# Designing a minibinder against the CcmF C-terminal domain

The target is a bacterial cytochrome c-type biogenesis protein CcmF C-terminal domain-containing protein.

Target sequence: MEFYKGAKSRIVRFNESFFIALYKIISKNRSRYGGYIVHVGIVLMFVGFTGNAFDIEKEFGLKKGSSEFVGDYEFLLTDITEEERPNHYAWISHIRLLDSQGNIVEDLYPEKRVYFHENPDINKRQPHSEIDIHSTMNLDIYSIFSAIDANGTAFLKIMINPLVKWVWIGGYVLVLGTMIALWPRKEL

Starting binder sequence: SRKARQAMIKFMRALAKIVEALIKALKKRKAEVEKKLADMGDDDDEEERELLEAELYVINTIIDQLTQFLAFIQKQLKIQEAAEERARRAQ

Predicted structure:
């Protein structure tokens, strides 16, 4: 919520300056940039990029039944399971994502894998992380299972990137508007 | 699924190329506007000068935003390509 207030203030100031410039071009029949389509795209991308200032990254260890807060979200490690598959061994963390009110948002299952074909000595094989992602209009949450120690502590990296979908939407609109603006006008 | 990820990677690569081409086209237009401004003399229409300066501001803004979008696409692509490489190694 609070980052929307800062983003709104900056967008309003930019929007007034850019709109005045765009209006001058359009009113003199010099519009080459897709009119208001470009303007909408830029506004949406500004909203999305202001989320970069609120990106959160945290690394921590959890034991089964423990949790950690990252931003406004709680990441509860409910279980760690192991699975032997034909070509790798996997540790699967079950992470329950809770919002600030305690509601269950989603269950995440990032994995740590060790592939058999990389080295015949199991102790020299390199671990590989399989991420899991929770994505909404307000934010993306990336969960990474980095390591597990002998005591059963799962080492996790959590990244929260606000407003990522706004960047995608604004970017698509901006690309379309720019293509229209650069396209020489022709009769159908 | 893995097929969906492969399609997403192809889409993001194509989009990145389109964005790069647009940035290049806009930089070419920027140079044209800058030349027109540099060639204007004292007797030229001040309204025309203001319009060219407004166009340059708009072009620079679009270039900046497309450049940031390209960096964003490349970051997202890197994440997806790493996941695909791990899946391919699992075969």
């Amino acid at each position: 919520m609070e980052f929307y207030k800062g983003a709104k203030s900056r967008i309003v100031r930019f929007n007034e300056s850019f709109f005045i410039a765009l209006y001058k071009i359009i009113s003199k029949n010099r519009s080459r940039y897709g009119g208001y389509i470009v303007h909408v795209g830029i506004v949406l991308m500004f909203v999305g990029f202001t989320g970069n200032a609120f990106d959160i990254e945290k690394e921590f260890g959890l034991k089964k039944g423990s949790s950690e807060f990252v931003g406004d979200y709680e990441f509860l490690l409910t279980d760690i399971t192991e699975e032997e598959r034909p070509n790798h061994y996997a540790w699967i963390s079950h992470i329950r994502l809770l919002d600030s009110q305690g509601n269950i948002v989603e269950d995440l299952y990032p994995e740590k894998r060790v592939y058999f074909h990389e080295n015949p000595d199991i102790n020299k094989r390199q671990p590989h992380s399989e991420i899991d992602i929770h994505s909404t209009m307000n934010l993306d949450i990336y969960s990474i299972f980095s390591a597990i120690d002998a005591n059963g502590t799962a080492f996790l990296k959590i990244m929260i990137n606000p407003l990522v979908k706004w960047v995608w939407i604004g970017g698509y609109v901006l690309v379309l508007g720019t293509m229209i603006a650069l396209w020489p006008r022709k009769e159908l | 699924s893995r097929k969906a990820r492969q399609a997403m990677i192809k889409f993001m690569r194509a989009l990145a190329k389109i964005v790069e081409a647009l940035i290049k086209a806009l930089k070419k237009r920027k140079a044209e506007v800058e030349k027109k401004l540099a060639d204007m003399g004292d007797d030229d229409d001040e309204e025309e000068r203001e319009l060219l300066e407004a166009e340059l501001y708009v072009i620079n803004t679009i270039i900046d935003q497309l450049t940031q979008f390209l960096a964003f696409i490349q970051k997202q692509l890197k994440i997806q390509e790493a996941a695909e490489e791990r899946a391919r190694r699992a075969q």

All structures and binding effects here are computed predictions, and none has been tested by experiment.

## Around the target's T178 and D140

Q: In step 1, is the binder predicted to bind worse after L22W than the starting design does?

A: Yes, far worse, so the change is dropped. L22, on the binder's first helix, rests against the target's V175, T178 and M179. With tryptophan there, the binder has no reliable modelled position. The large, rigid ring probably cannot fit where leucine does.

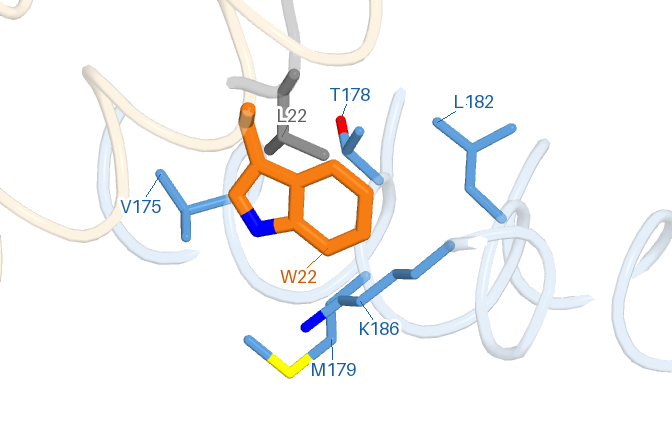
L22W beside target V175, T178 and M179, with the old side chain gray, the new one orange and target residues blue. Throughout, dashed lines are the polar contacts of just the one model drawn; the text goes by what most predictions agree on, which may be fewer bonds.

Q: In step 2, what is the predicted binding outcome of K75R?

A: An improvement, making this the best design so far. K75, on the binder's second helix, has no lasting target contact, whereas arginine forms a salt bridge with target D140 and a hydrogen bond to Y142. The binder also shifts: its R5 pairs with target E106, and its M8 and F11 reach target M137, while some other contacts lapse. The gain may come from this repositioning as well as from arginine's own bonds.

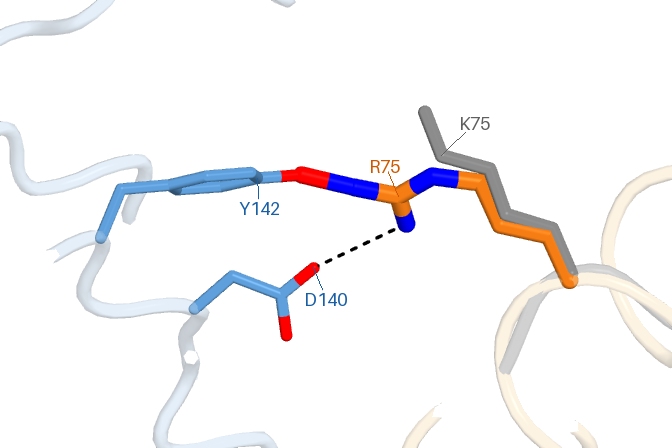
K75R with target D140 and Y142, the old binder overlaid on the new pose.

Q: In step 3, how is L66H+Q68L+Q80N predicted to alter the interaction with the target?

A: The interaction is enhanced, and all three changes join R75 in the best design so far. On the second helix, H66 keeps leucine's contact with target L174 and adds packing and a hydrogen bond to T178. L68 meets target F49 as glutamine did, but offers the ring a greasier surface. N80 only grazes target S135, losing glutamine's hydrogen bond to its backbone. The first two look helpful, though the credit cannot be divided.

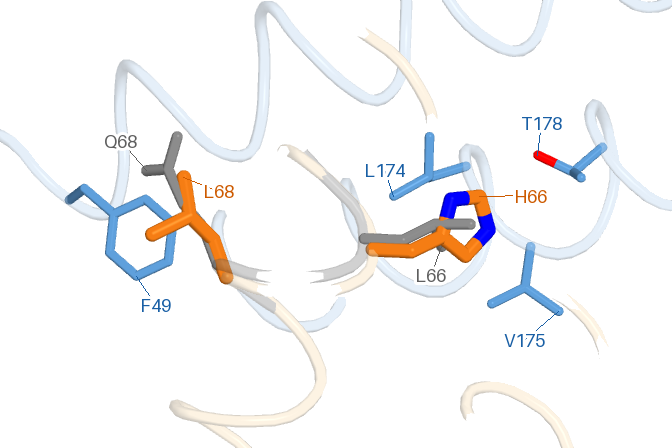
L66H and Q68L near target F49, L174 and T178.

Q: In step 4, is the L26F+R75P variant predicted to strengthen or weaken binding?

A: It is predicted to weaken binding greatly and is discarded. F26, on the first helix, touches target T178 and L182 just as leucine does. P75 gives up the bonds to target D140 and Y142, the pose moves, and contacts with target E106 and M137 disappear. Proline lacks a backbone NH and disrupts helices, so it is the likelier cause, though the bulkier F26 may contribute.

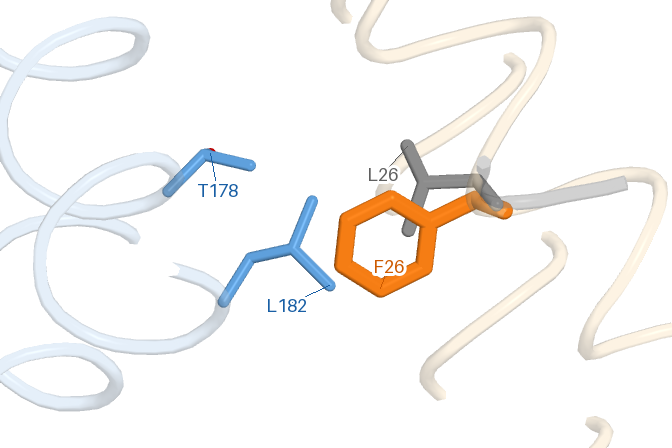
L26F with target T178 and L182, the old binder overlaid on the new pose.

## The helical surface and the nearby strands

Q: In step 5, is binding expected to be worse after I62R+F69H+I79E than in the best design so far?

A: Yes, much worse, and none is kept. All three original residues make nonpolar contacts from the second helix: I62 with target V38, F69 with M45, W168, G171 and V175, and I79 with I133. The variant finds no dependable pose. Polar or charged groups are costly to bury against such surfaces, which plausibly explains the loss.

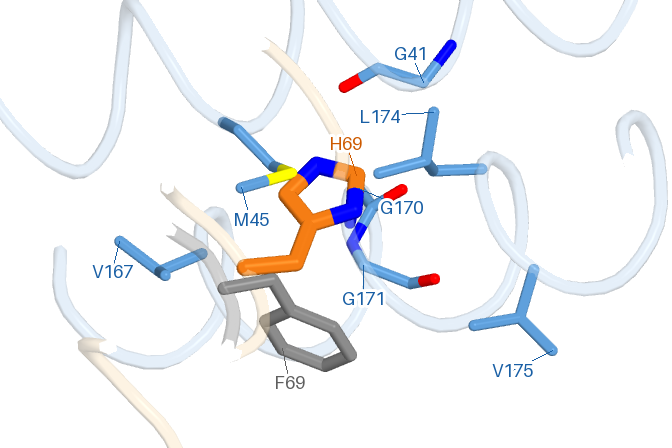
F69H near target M45, G171 and V175, overlaid on the earlier pose.

Q: In step 6, what binding outcome is computed for L15Q+I18N+I79R?

A: A reduction, so the set is dropped. On the first helix, Q15 retains little of leucine's packing on target Y172, and N18 loses isoleucine's faint contact with V175 and M179. R79 still meets target I133, adds S135 and forms a salt bridge with D140, but the binder's R75 loses its bonds to D140 and Y142. The new bridge thus seems merely to replace an old one while nonpolar packing thins.

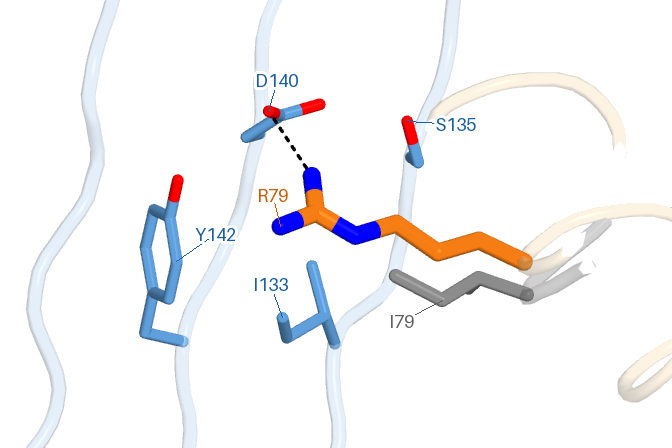
I79R with target I133, S135, D140 and Y142.

Q: In step 7, how does L22Y+H66N change the modelled interaction?

A: It is sharply diminished, and both changes are rejected. No convincing complex remains to show what replaces L22's packing on target V175, T178 and M179, or H66's contacts with L174 and T178. Tyrosine may crowd the site as tryptophan seems to in step 1, but the shorter N66 could also be responsible.

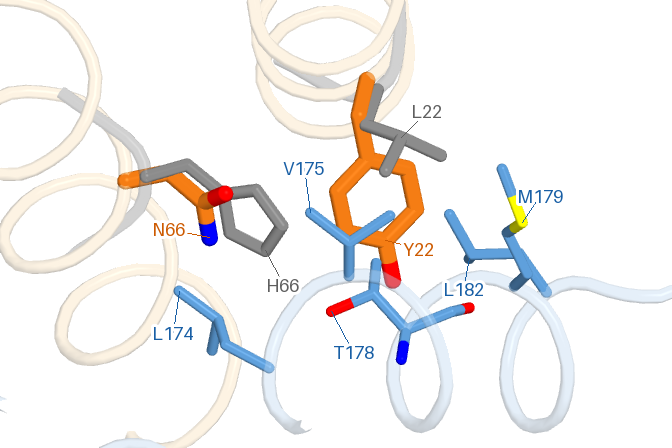
L22Y and H66N near target L174, V175, T178 and M179, overlaid on the earlier pose.

Q: In step 8, is Q65L+F69S+R75E predicted to strengthen or weaken binding?

A: It is predicted to weaken binding severely and is not kept. Beforehand, Q65 lies against target I42 and L174, F69 covers the patch around G171, and R75 pairs with D140. Afterward, the binder's placement is uncertain. Small, polar serine would leave much of F69's space empty, a plausible cause that this combination cannot isolate.

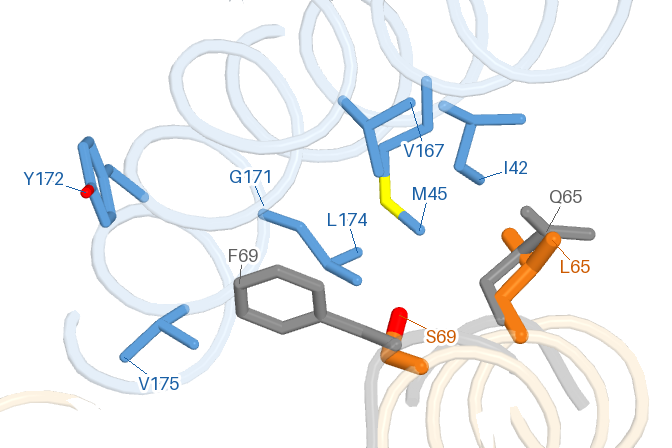
F69S and Q65L near target I42, M45, G171 and L174, overlaid on the earlier pose.

Q: In step 9, is the binder predicted to bind worse after M8E+F11M+V19F than the best design so far?

A: Yes, far worse, so these first-helix changes are dropped. E8 keeps methionine's contacts with target T136 and M137 and adds a hydrogen bond to the M137 backbone. M11 holds M137 but loses Y172. F19 presses on target G171 and V175, where valine only brushes V175. Meanwhile, the binder's F69 loses V175 and its R75 loses the D140 salt bridge. The new ring may displace its neighbours, and E8 may be costly to bury.

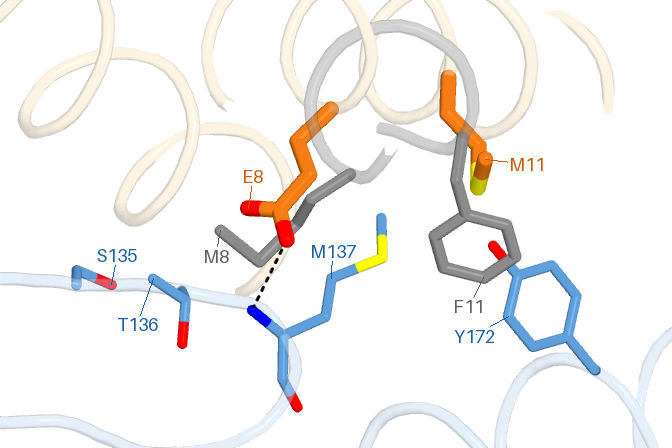
M8E and F11M with target T136, M137 and Y172.

## Around the target's F49, W168 and Y172

Q: In step 10, what is the predicted binding outcome of F69L?

A: No meaningful shift, so F69 stays. Leucine keeps contact with target M45 and G171 but no longer reaches W168 or V175. Elsewhere, the binder's E47 and L51 pick up contacts with target K28. An aromatic ring appears unnecessary at position 69 if a sizeable hydrophobic side chain remains.

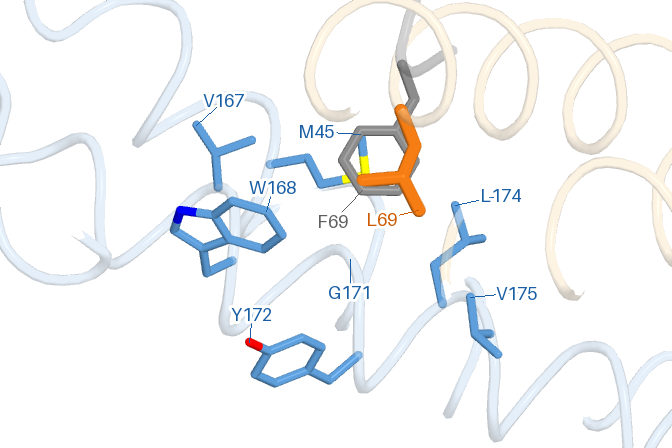
F69L among target M45, W168, G171 and V175.

Q: In step 11, how is F11L+M12V expected to alter the interaction?

A: It leaves the interaction essentially unaltered, and neither change is adopted. L11 loses phenylalanine's contacts with target M137 and Y172, while V12 rests on W168 as methionine does. This part of the first helix seems to tolerate somewhat smaller nonpolar residues.

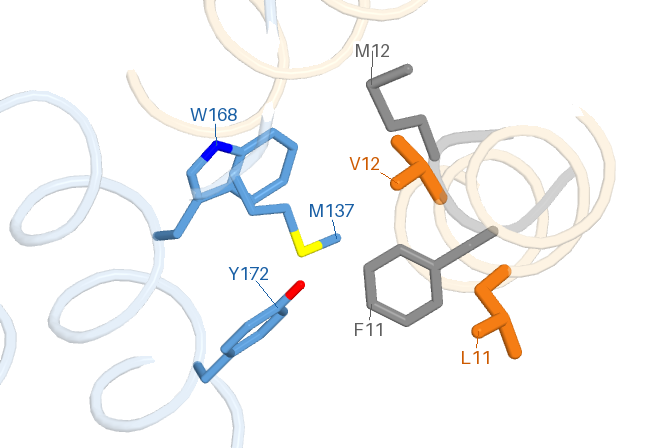
M12V and F11L near target M137, W168 and Y172.

Q: In step 12, is F11V+H66T+F72L predicted to strengthen or weaken binding?

A: It is predicted to weaken binding greatly and is discarded. The modelling no longer settles on a bound arrangement. Each change shrinks a contacting side chain: F11 on target M137 and Y172, H66 on L174 and T178, and F72 on F49, V167 and W168. Since step 11 shows that F11's contacts can be spared, suspicion falls more on positions 66 and 72, or on the combined loss.

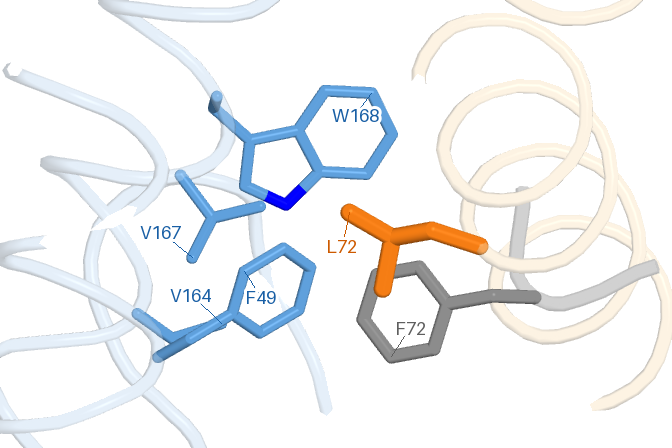
F72L near target F49, V167 and W168.

Q: In step 13, is predicted binding worse after L68N+F69L than in the best design so far?

A: No, it is about the same, and the pair is not kept. N68 hardly reaches target F49, which leucine packs against, and L69 again keeps only M45 and G171. The binder's F11 and L15 also lose target Y172. These losses do not explain the steady result, though it suggests that close packing at position 68 is optional.

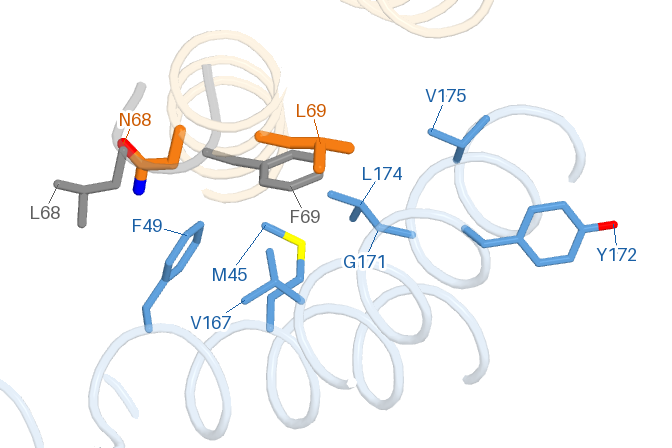
F69L and L68N near target M45, F49 and G171.

## The D140 strand and the helical contacts

Q: In step 14, what binding outcome is predicted for R75E?

A: No meaningful shift, so R75 remains. Glutamate loses both the salt bridge with target D140 and the hydrogen bond to Y142, with no lasting contact in their place. Despite the gain in step 2, arginine's bonds appear dispensable in this design, perhaps because other contacts now hold the pose. This also suggests that losing those bonds is not enough to explain the declines in steps 4, 6, 8 and 9.

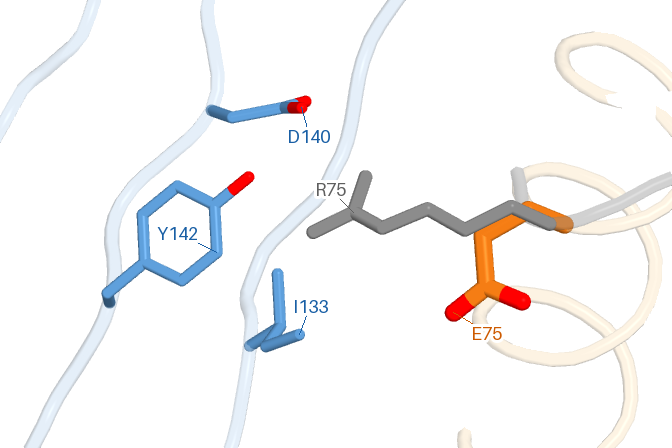
R75E near target I133, D140 and Y142.

Q: In step 15, how does L26H+L68P+R75L alter the computed interaction?

A: It is greatly diminished, and the set is rejected. The variant has no trustworthy pose. The changes replace L26 on target T178 and L182, L68 on F49, and R75 on D140 and Y142. Because positions 68 and 75 tolerate lost contacts in other steps, proline's disruption of the second helix is a likely cause, possibly compounded by polar H26.

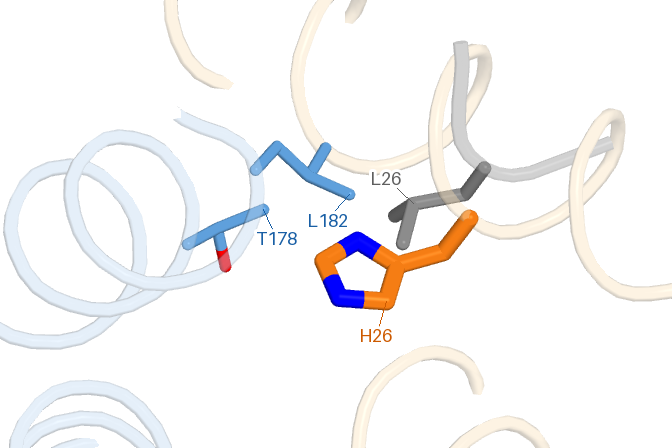
L26H near target T178 and L182, overlaid on the earlier pose.

Q: In step 16, is L26V+I73V+I79L predicted to strengthen or weaken binding?

A: Neither; predicted binding stays about the same, and the changes are left out. V26 loosens the contact with target T178 and L182, V73 still meets W168, and L79 only skims I133 and Y142, where isoleucine packs on I133. The binder's L68 gains target M45, and its R86 pairs with target E130. Modest nonpolar swaps seem tolerated here, perhaps helped by those new contacts.

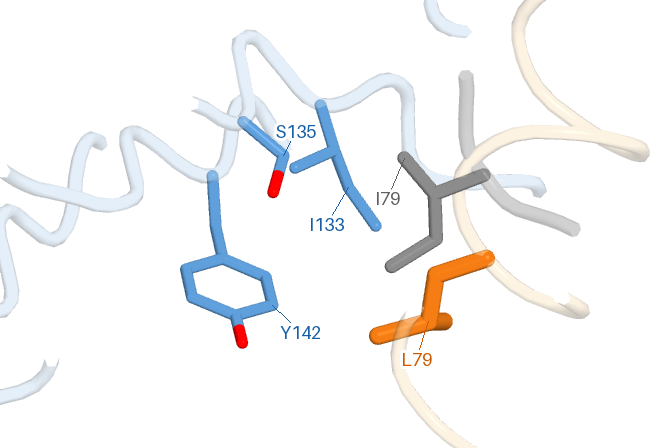
I79L with target I133, S135 and Y142.

Q: In step 17, is the binder expected to bind worse after R5E+F72R than the best design so far?

A: Yes, far worse, so both are dropped. E5, on the first helix, loses the salt bridge with target E106 and now shares its negative charge. R72 still lies against target V167 and W168 but loses F49. The binder shifts, and its R75 lets go of D140 and Y142. Charge repulsion and a charged group in a hydrophobic site could each contribute.

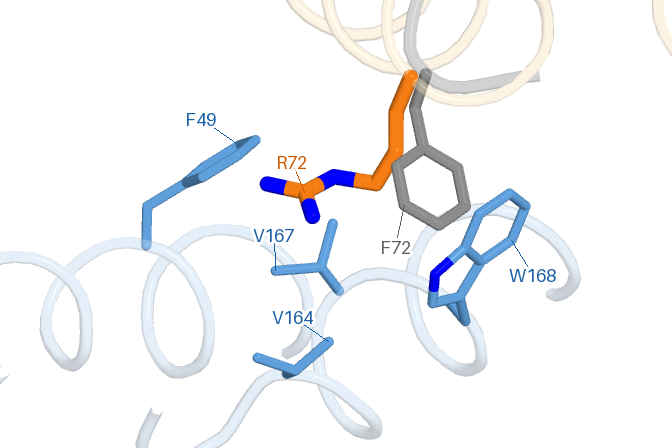
F72R near target F49, V167 and W168, the old binder overlaid on the new pose.

Q: In step 18, what is the predicted binding outcome of Q65M+Q76N?

A: An improvement, and both are carried forward. M65 keeps glutamine's contacts with target I42 and L174 and adds M45, so its flexible, nonpolar side chain probably suits this patch better. N76 retains the hydrogen bond to target S135 and packing on W168, but loses the bond to D140. The binder's N80 regains a hydrogen bond to the S135 backbone. Either change, or both, may supply the gain.

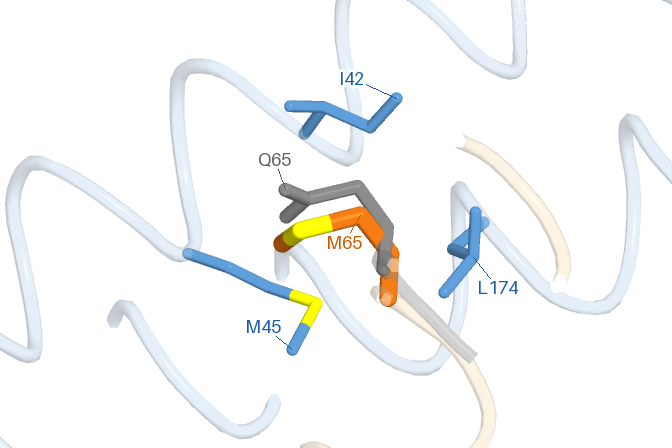
Q65M among target I42, M45 and L174.

## The whole interface

The best design overall carries Q65M+L66H+Q68L+K75R+Q76N+Q80N. It has a confidently modelled interface and is predicted to bind far better than the starting design.

Final binder sequence: SRKARQAMIKFMRALAKIVEALIKALKKRKAEVEKKLADMGDDDDEEERELLEAELYVINTIIDMHTLFLAFIQRNLKINEAAEERARRAQ

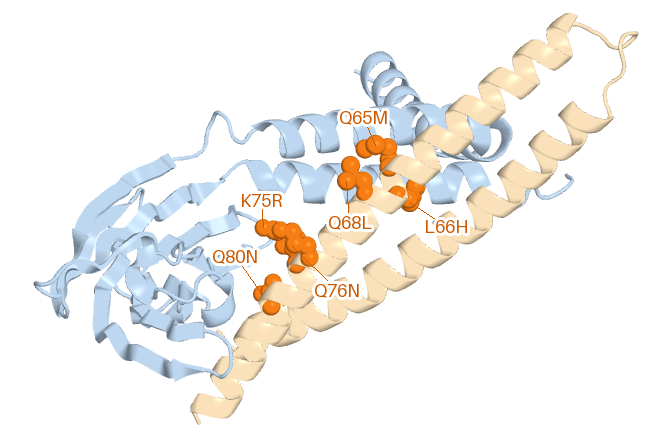
The final complex, with the target pale blue, the binder pale orange and side chains that differ from the start shown as orange spheres.

The predictions favor a broad nonpolar face against the target's helices. At binder position 22, they favor leucine against target V175, T178 and M179. Position 69 suits phenylalanine or leucine over target M45 and G171, and position 72 is best kept as phenylalanine against F49, V167 and W168. Methionine at 65 and histidine at 66, which both packs and hydrogen-bonds to target T178, each belong to a favorable combination. Binder positions 11, 12, 26, 73 and 79 accept modest nonpolar swaps, and 68 also accepts asparagine.

Along the target's strands, the predictions favor polar partners: binder N76 and N80 for target S135, and binder R5 for target E106. Arginine at 75 improves on lysine early, although its bonds later appear dispensable.

The predictions argue against large aromatic residues at 22, proline within the second helix, and polar or charged replacements at 69 and 72. Apart from L22W, these warnings come from combined changes, so the blame on any one residue remains an inference.